The surface this binder covers lies along two helices and a loop of the target, the DUF1687 domain protein from Eurotiales. One helix supplies Arg25, Thr28, Ile29, Arg31, Gln32, Ala35 and Val36; the loop after it runs from Glu39 to Ala46; and the second helix adds Glu130, Ser131 and Leu134. It is a mixed surface. Ala35, Val36 and Leu134 offer greasy patches, Gln32 is polar, Arg25 and Arg31 are positive, and Glu39, Glu43 and Glu130 are negative.

Target sequence: MVFRFPKSLDPITLFHSPALASSKRAHTILRQAAAVASETATEDQASDHLEHAKRQRGEFQLEVTTAPPTPDQLRNILDYVGGGVKPSDLVQGAKDAKDALELFKKDEGKFVRPVTVDWTHGKAVVGDNESEILKMVHQLDVD

The binder is a nanobody, a single antibody domain that reaches its target mainly through three loops, CDR1, CDR2 and CDR3. Its residues are numbered sequentially along the chain, not by an antibody scheme.

Starting nanobody: DVQLQASGGGSVQAGGSLRLSCVASQNTLGDLALGWYRQVPGSQRERVALILGSRIEYAGSVEGRFTISRDNAKNSIYLQMNNLKPEDSAVYYCRALLDRSYWGQGTQVTVSS

Predicted starting complex, target first:
Amino acid sequence: MVFRFPKSLDPITLFHSPALASSKRAHTILRQAAAVASETATEDQASDHLEHAKRQRGEFQLEVTTAPPTPDQLRNILDYVGGGVKPSDLVQGAKDAKDALELFKKDEGKFVRPVTVDWTHGKAVVGDNESEILKMVHQLDVD
Amino acid sequence: DVQLQASGGGSVQAGGSLRLSCVASQNTLGDLALGWYRQVPGSQRERVALILGSRIEYAGSVEGRFTISRDNAKNSIYLQMNNLKPEDSAVYYCRALLDRSYWGQGTQVTVSS
Repeated sequence: MVFRFPKSLDPITLFHSPALASSKRAHTILRQAAAVASETATEDQASDHLEHAKRQRGEFQLEVTTAPPTPDQLRNILDYVGGGVKPSDLVQGAKDAKDALELFKKDEGKFVRPVTVDWTHGKAVVGDNESEILKMVHQLDVD
Repeated sequence: DVQLQASGGGSVQAGGSLRLSCVASQNTLGDLALGWYRQVPGSQRERVALILGSRIEYAGSVEGRFTISRDNAKNSIYLQMNNLKPEDSAVYYCRALLDRSYWGQGTQVTVSS
């Protein structure tokens, strides 16, 4: 038997609030996706190719935190979200990204949860949209 | 703990159909990732179908021929297998994933050419 060195998995962070039903739903979705992705199921499900199937593509390291993001992390999250997400969707009352950072530094409680972040590929999902979360975690291992 | 009971296996000719059923001991299927797996002796267990939330996935070798479904009222999941081929012969297992994996007992499917 040949032992392999552990590989570094892409980190996915869930900024979680245990008190929010939406955040609990996002947490459940991500735990299930992480468990399925770590499974040694047949390569046939990836349907053929090198870019995706030859190793367990879709594996990721789930980090769940109730801590607020750092200001630098929030800046990155604001950059990662697409045009369909307003700064106020991420930081309550924010008019734009600069205002979001200023408000957040003044009151970290204005940060909206849940937020799921893929730091490696620069993607973020605000809220508990199952389709958006699953789309994110299925595209993690693009070399 | 969740107990799973798989049934519906049997022998069929190539081109035939079978429907596998898996009944859970508790009414908890709505929150679980659910799947069907198969194993030929001497090989690793292979996932053939998965339900994850609202998403359904199939192995490429069975796509278009097999259909996974669930009936939460009956606490059951199903695998409809159409156009069966000899290479589909295996022991089939259902699986539920909660905080850990729960596996059903296997049910044998044998497809004759």

In the starting model, the binder's Asp31 (CDR1) made a backbone hydrogen bond to Gln32. In CDR2, Leu50 lay against Val36, Leu52 against Gln32, Ala33 and Leu134, Ser54 hydrogen-bonded to Glu130, and Arg55 reached Leu134 and His138. In CDR3, Leu97 covered Ala35 and Arg95 formed a salt bridge with Glu39, as did the framework residue Arg47. Tyr37, also framework, hydrogen-bonded to Glu39.

The structures and the binding effects described here are all computed; believable as they may look, none has been measured. In each round, substitutions were made in the best design so far, the incumbent, and a variant replaced it only if it was superior by the score.

## Round 1: G53R and S54N

These neighboring CDR2 substitutions were made together, and the pair was inferior by the score, so the starting design remained the incumbent. Gly53 had made only slight contact with Glu130, while Ser54 held the same glutamate through both its backbone and its side chain. With Arg53 and Asn54 in place, the model no longer settled on a trustworthy binding arrangement. An arginine near Glu130 sounds attractive on charge alone, but it is also far larger than glycine, and its bulk may have been hard to fit. The pair cannot show which substitution did the harm.

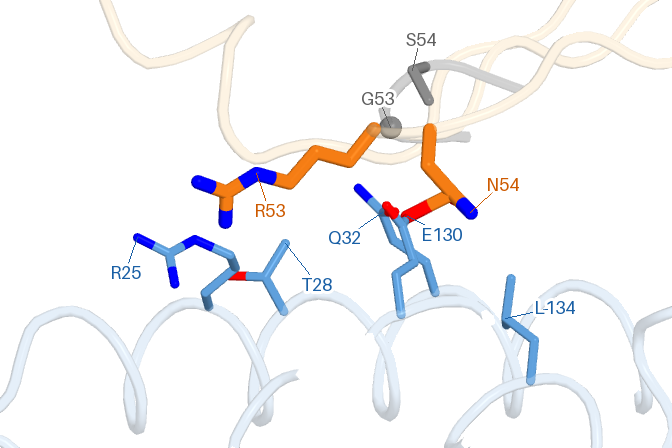
Close-up of G53R and S54N, with the old side chains in gray, the new ones in orange and the target's Arg25, Thr28, Gln32, Glu130 and Leu134 in blue. In every panel, a dashed line is a polar contact in that particular model; the text counts only contacts that most of the models share.

## Round 2: A33L and L97P

One substitution fell in CDR1 and the other in CDR3. Predicted affinity fell, and the incumbent stood. Ala33 had lightly touched Gln32 and Val36, and Leu97 had covered Ala35. The variant gave no dependable pose, so there were no new contacts to compare. Proline restricts the backbone and is a smaller greasy group than leucine, which may have disturbed CDR3, but the larger Leu33 could equally have been at fault.

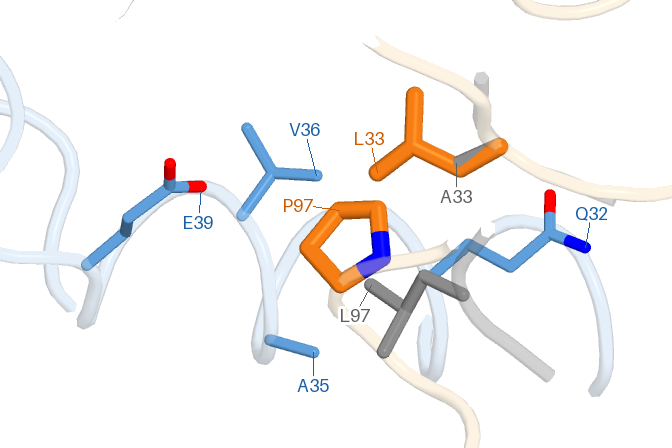
Close-up of A33L and L97P, the variant laid onto the earlier design's pose, with the target's Gln32, Ala35, Val36 and Glu39.

## Round 3: G53V

Here position 53 was changed alone, and the valine variant was inferior by the score; the incumbent was kept. Gly53 had only grazed Glu130. Once again the prediction did not commit to a binding mode, so the contacts cannot say why valine was disfavored in this version of the nanobody.

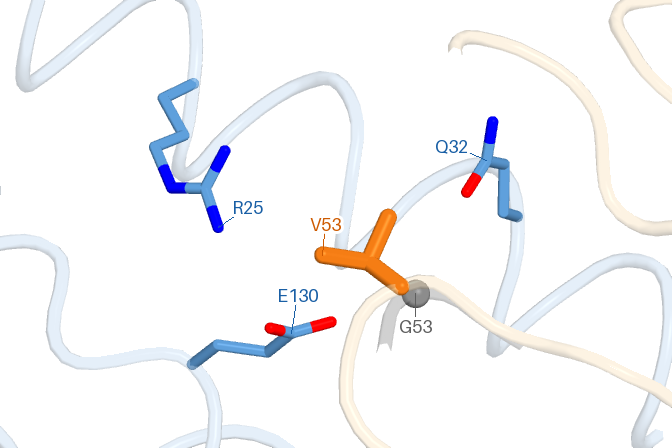
Close-up of G53V, the variant laid onto the earlier design's pose, with the target's Arg25, Gln32 and Glu130.

## Round 4: G30E and R55Y

With one substitution in CDR1 and one in CDR2, predicted affinity was essentially unchanged, and the incumbent stayed in place. Residue 30 had no steady contact with the target as either glycine or glutamate. At position 55, arginine had lain against Leu134 and His138 and hydrogen-bonded to His138; tyrosine kept only the packing against His138. The pose also shifted: the binder's Glu57 gained a hydrogen bond to the target's Gln56, while Leu97 lost its contact with Ala35. These gains and losses may have roughly balanced.

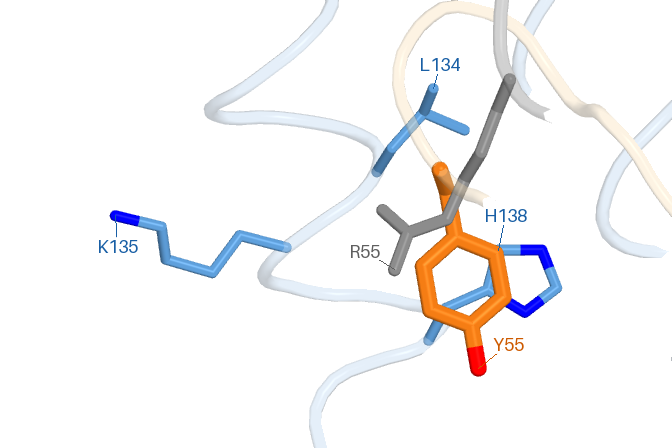
Close-up of R55Y, with the target's Leu134, Lys135 and His138.

## Round 5: L32F

This CDR1 substitution was far superior by the score, and the Phe32 design became the incumbent. The direct contacts hardly explain so large a gain, because Leu32 and Phe32 both touched Gln32 only lightly. The one recorded change was elsewhere, in CDR3, where Leu98 now packed against Gln32. Phenylalanine is larger than leucine and aromatic, so it may have helped to support the neighboring loops, but that is an inference.

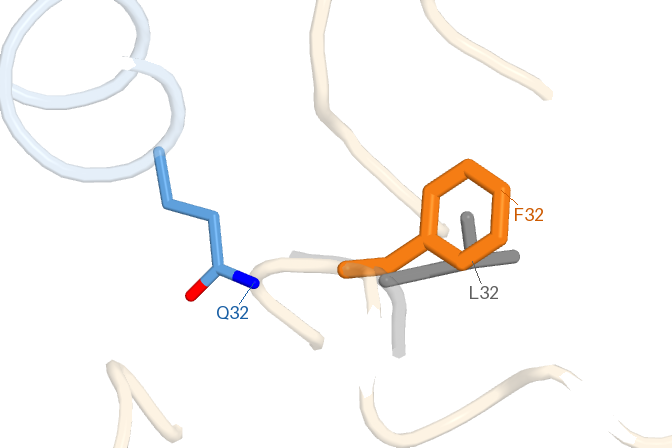
Close-up of L32F, with the target's Gln32.

## Round 6: G53V

The substitution from round 3 was tried again, this time beside Phe32. Predicted affinity rose, and the Val53 design became the incumbent. Gly53 had lightly touched Ile29, Gln32 and Glu130. Val53 packed against Arg25, Thr28 and Ile29, and its backbone hydrogen-bonded to Gln32 and Glu130. The pose moved as well: Asp31 now lay against Thr28, Phe32 and Arg55 gained backbone hydrogen bonds to Gln32 and Glu130 respectively, and Leu52 lost its contact with Ala33. Valine has a greasy side chain that glycine lacks, which plausibly accounts for the added packing. The contrast with round 3 shows that a substitution's predicted value can depend on the rest of the design.

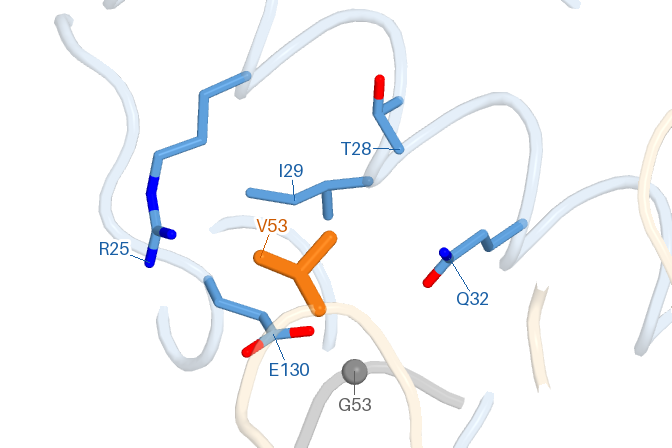
Close-up of G53V beside Phe32, with the target's Arg25, Thr28, Ile29, Gln32 and Glu130.

## Round 7: L98G

Cutting this CDR3 leucine back to glycine made the design far inferior by the score, and the incumbent was retained. Leu98 had packed against Arg31 and Gln32; Gly98 managed only a faint contact with Ala35. The pose shifted, and although Val53 now packed on Glu130 and Leu97 on Glu39, Val53 lost its backbone bond to Glu130, and both it and Asp31 lost Thr28. The likely reason is simple: glycine has no side chain with which to cover the target's helix.

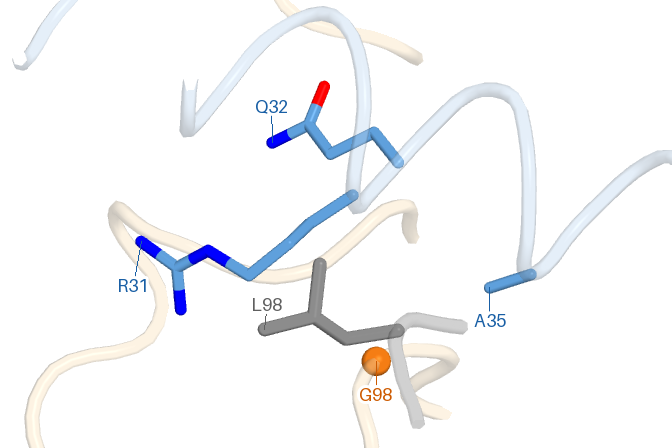
Close-up of L98G, with the target's Arg31, Gln32 and Ala35.

## Round 8: L52I and E57Y

This CDR2 pair lowered predicted affinity, leaving the incumbent unchanged. Taken alone, position 52 looked improved: Leu52 had packed against Gln32, while Ile52 touched Gln32, Ala33 and Val36. Residue 57 had no steady target contact before or after. As the pose shifted, Ala33 gained a backbone hydrogen bond to Gln32 and Val53 packed on Glu130, but Asp31 and Val53 lost Thr28, and Phe32 lost its backbone bond to Gln32. Those losses may have outweighed the gains, though the contacts do not settle the matter or separate the two substitutions.

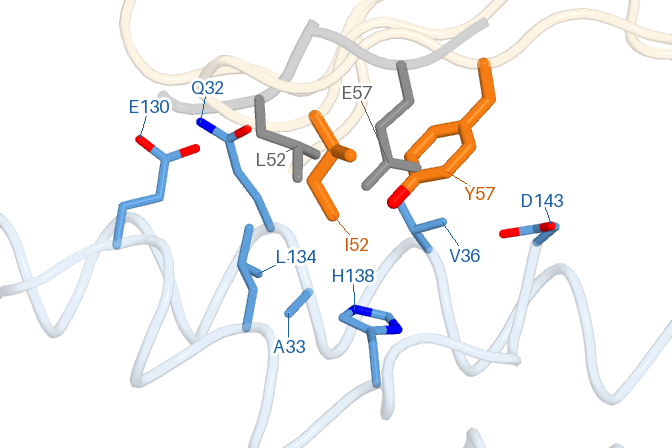
Close-up of L52I and E57Y, with the target's Gln32, Ala33, Val36, Glu130, Leu134, His138 and Asp143.

## Round 9: R55Y

Tyrosine returned to position 55, now as a lone substitution. Predicted affinity was about level, so the incumbent held. Arg55 had made a backbone hydrogen bond to Glu130 and packed against Leu134 and Leu140. Tyr55 kept all of this and added packing on Glu130, while Leu97 picked up Glu39 as the pose shifted. Either side chain is long enough to lie across this patch, which fits the near-equal result.

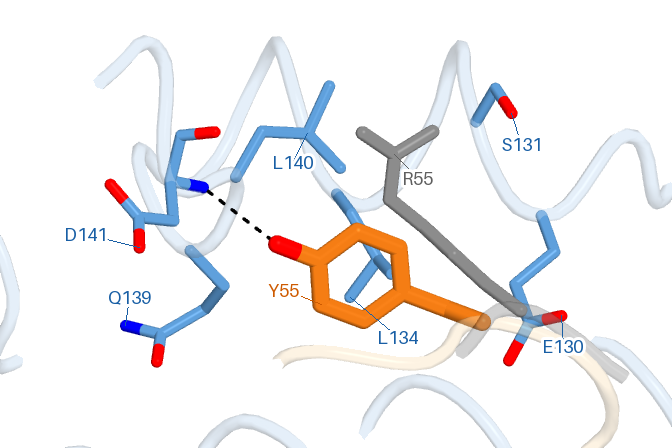
Close-up of R55Y, with the target's Glu130, Ser131, Leu134, Gln139, Leu140 and Asp141.

## Round 10: L97K and L98Y

Both CDR3 leucines were replaced at once, and the result was far inferior by the score; the incumbent remained. Leu97 had covered Ala35 and Val36, and Leu98 had covered Arg31 and Gln32. With Lys97 and Tyr98, no reliable pose emerged. A charged lysine is a poor match for the greasy surface of Ala35 and Val36, which may have contributed, but the pair does not isolate its effect from that of Tyr98.

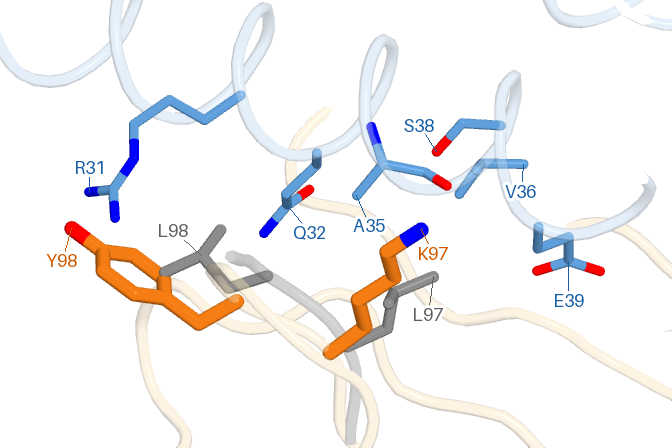
Close-up of L97K and L98Y, the variant laid onto the earlier design's pose, with the target's Arg31, Gln32, Ala35, Val36, Ser38 and Glu39.

## Round 11: Y58F and R95I

Joining a CDR2 substitution to one at the base of CDR3, this variant was superior by the score and became the incumbent. The result is surprising at first sight. Arg95 had formed salt bridges with Glu39 and Glu43, whereas Ile95 only brushed Glu39. Two other contacts with Glu39 also disappeared, the salt bridge from Arg47 and the hydrogen bond from Tyr37, and so did Phe32's backbone bond to Gln32. In the shifted pose, however, Arg55 packed on Glu130 and hydrogen-bonded to Ser131, and Asp99 formed a backbone-to-backbone hydrogen bond with Arg31. These new contacts may have more than repaid the lost charge pairs. Residue 58 had no steady target contact in either form, and its share of the gain is unknown.

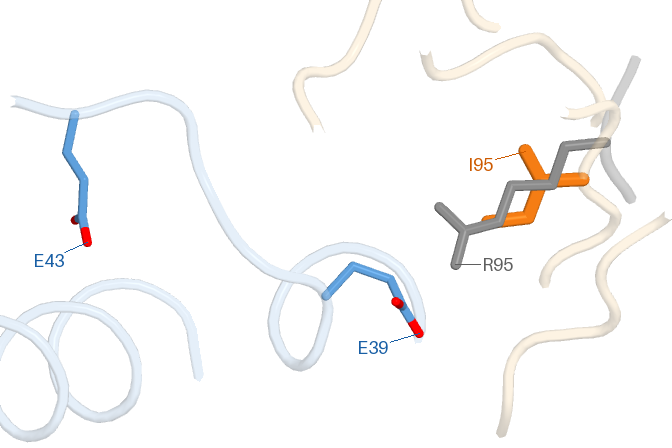
Close-up of R95I, with the target's Glu39 and Glu43.

## Round 12: S54P

Proline at position 54 sent predicted affinity down sharply, and the incumbent was kept. Ser54 had hydrogen-bonded to Glu130 through both backbone and side chain; Pro54 only packed against that residue. Nearby, Val53 lost its packing on Arg25 and Ile29 and its own backbone bond to Glu130. Proline's side chain cannot form a hydrogen bond, so it probably suits this charged glutamate poorly.

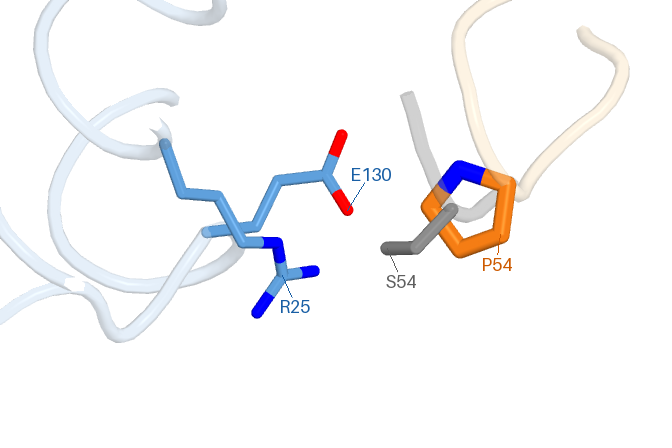
Close-up of S54P, with the target's Arg25 and Glu130.

## Round 13: V53G

This substitution put back the glycine that round 6 had replaced, and predicted affinity stayed about the same. The incumbent kept its valine. Val53 had packed against Arg25, Ile29 and Glu130 and made a backbone bond to Glu130; Gly53 kept only a backbone bond, now to Gln32. The pose adjusted, with Leu52 packing on Gln32 and Leu134 and Ile95 on Glu39, though Arg55 no longer packed on Glu130. The new contacts may have compensated for the missing side chain.

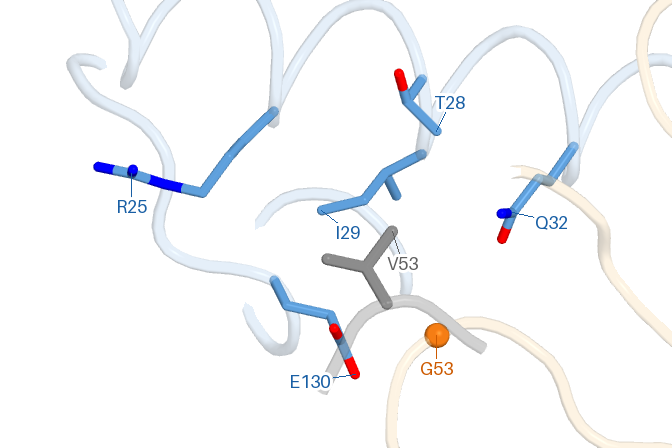
Close-up of V53G, with the target's Arg25, Thr28, Ile29, Gln32 and Glu130.

## Round 14: F32T

Replacing the CDR1 phenylalanine with threonine proved far inferior by the score, so the incumbent was untouched. Phe32 had made only light contact with Gln32, yet without it the model lost any convincing binding arrangement. Threonine is smaller, more polar and not aromatic. Together with round 5, this suggests that Phe32 matters more than its few direct contacts imply, perhaps by supporting the loops.

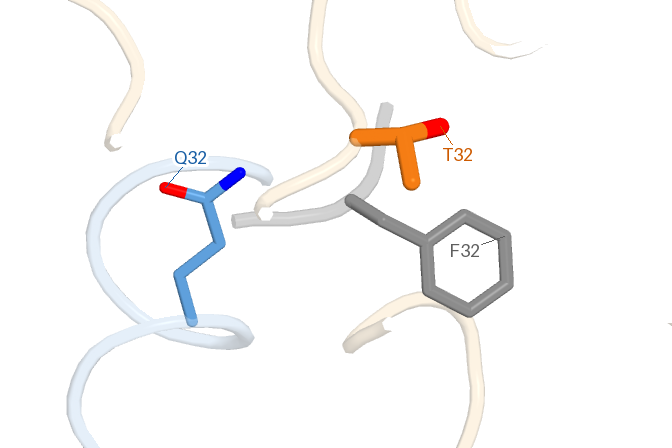
Close-up of F32T, with the target's Gln32.

## Round 15: R55H and L98H

Two histidines, one in CDR2 and one in CDR3, brought a large fall in predicted affinity, and the incumbent stayed. His55 kept the backbone bond to Glu130 and the packing there, and added Leu134, but the hydrogen bond from Arg55 to Ser131 was gone. Leu98 had packed on Arg31; His98 made only light contact with Arg31 and Ala35. Asp99 lost both its packing on Arg31 and its backbone bond to it, and Val53 lost Arg25. A new salt bridge from Asp31 to Arg31, a backbone bond from Phe32 to Gln32 and a hydrogen bond from Tyr37 to Glu43 did not make up the difference. Histidine is more polar than leucine, which may explain the weaker cover at position 98, but the pair leaves the blame undivided.

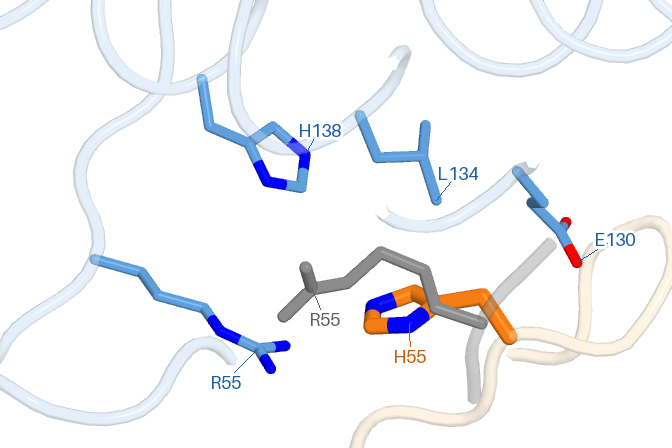
Close-up of R55H, the old binder laid onto the new pose, with the target's Arg55, Glu130, Leu134 and His138.

## Round 16: L97M

Methionine in place of this CDR3 leucine left predicted affinity practically where it was, and the incumbent was not replaced. Both side chains packed against Ala35 and Val36. They are similar in size and both greasy, so the match is unsurprising.

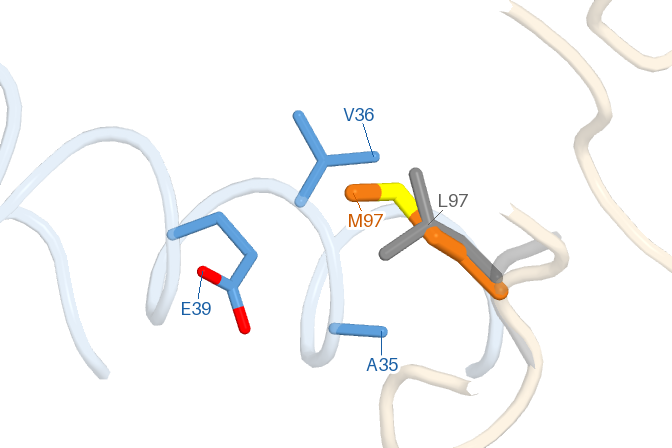
Close-up of L97M, with the target's Ala35, Val36 and Glu39.

## Round 17: S54F

Phenylalanine at position 54 was far inferior by the score, and the incumbent survived. Phe54 packed on Arg25 and Glu130 but made neither of the hydrogen bonds Ser54 had formed with Glu130. Val53 lost Arg25 and its backbone bond to Glu130, and Arg55 stopped packing on that glutamate. As with proline, a side chain unable to hydrogen-bond probably wasted a polar partner.

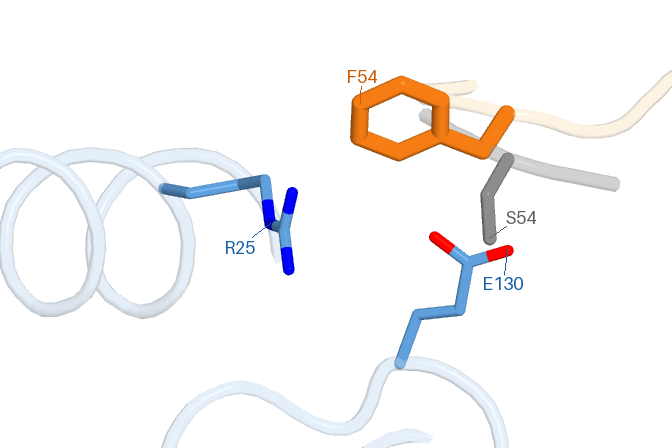
Close-up of S54F, with the target's Arg25 and Glu130.

## Round 18: R55Y

Tyrosine was tested at position 55 once more, now in the design carrying Phe58 and Ile95, and this time predicted affinity fell. The incumbent remained. Tyr55 kept the backbone bond to Glu130 and packed on Leu134, but it lost the packing on Glu130 and the hydrogen bond to Ser131. Elsewhere, Asp99 lost its backbone bond with Arg31, Val53 its packing on Arg25, and Ser101 its packing on Glu39. New contacts from Arg47 to Thr40, Leu52 to Leu134 and Val53 to Gln32 did not offset this. Arginine probably mattered more here because, since round 11, it had been holding Ser131.

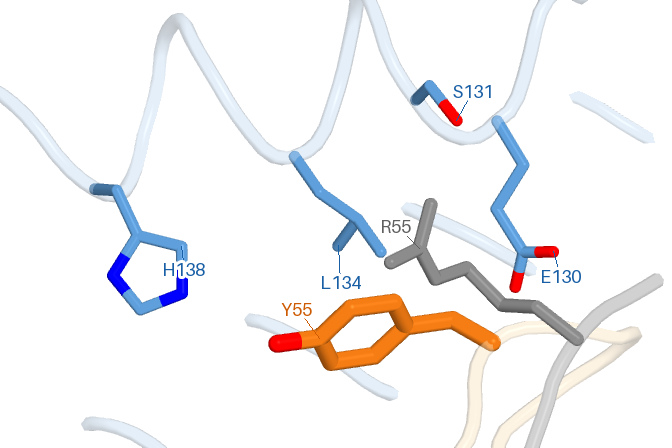
Close-up of R55Y in the design carrying Phe58 and Ile95, with the target's Glu130, Ser131, Leu134 and His138.

## The best design and what this target wants

The best design overall was the one from round 11, which carries L32F, G53V, Y58F and R95I and is far superior to the starting nanobody by the score.

Final nanobody: DVQLQASGGGSVQAGGSLRLSCVASQNTLGDFALGWYRQVPGSQRERVALILVSRIEFAGSVEGRFTISRDNAKNSIYLQMNNLKPEDSAVYYCIALLDRSYWGQGTQVTVSS

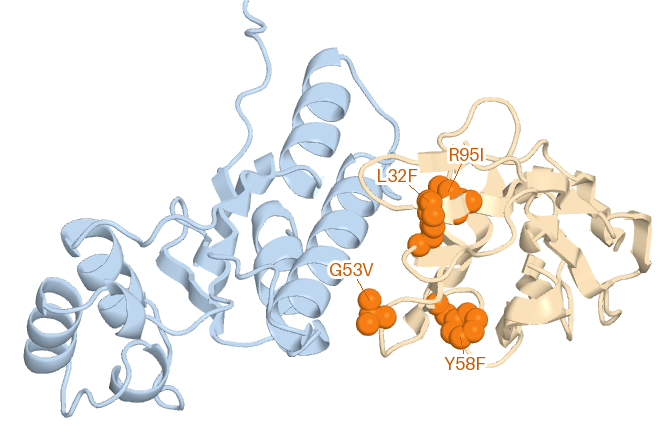
The whole final complex, with the target in pale blue, the binder in pale orange and the side chains that differ from the start as orange spheres.

The predictions favor a binder that grips Glu130 with CDR2 and covers the Arg31 to Val36 stretch with CDR3. Position 54 wants a small polar residue, and serine served best: proline and phenylalanine each cost a great deal, and asparagine was tried only beside Arg53. Position 55 favors arginine when it can reach Ser131, though tyrosine was its equal in an earlier pose. Position 53 accepts valine or glycine, with the preference depending on the surrounding design.

In CDR3, position 97 wants a greasy side chain, leucine or methionine, over Ala35 and Val36. Position 98 wants leucine; glycine alone was very costly, while tyrosine and histidine failed only in company with other substitutions. In CDR1, phenylalanine at position 32 is strongly favored over leucine and threonine, even though its contacts do not fully show why. Asp31, Asp99, Ser101 and Trp103 also touch the target in the final model, but they were never varied, so their importance is untested.

The predictions advise against giving up the hydrogen bonds to Glu130 or trimming the leucine over Arg31. They also warn against counting salt bridges as a guide to strength, since the design improved while losing several to Glu39 and Glu43. Whether Y58F or R95I brought that gain remains open.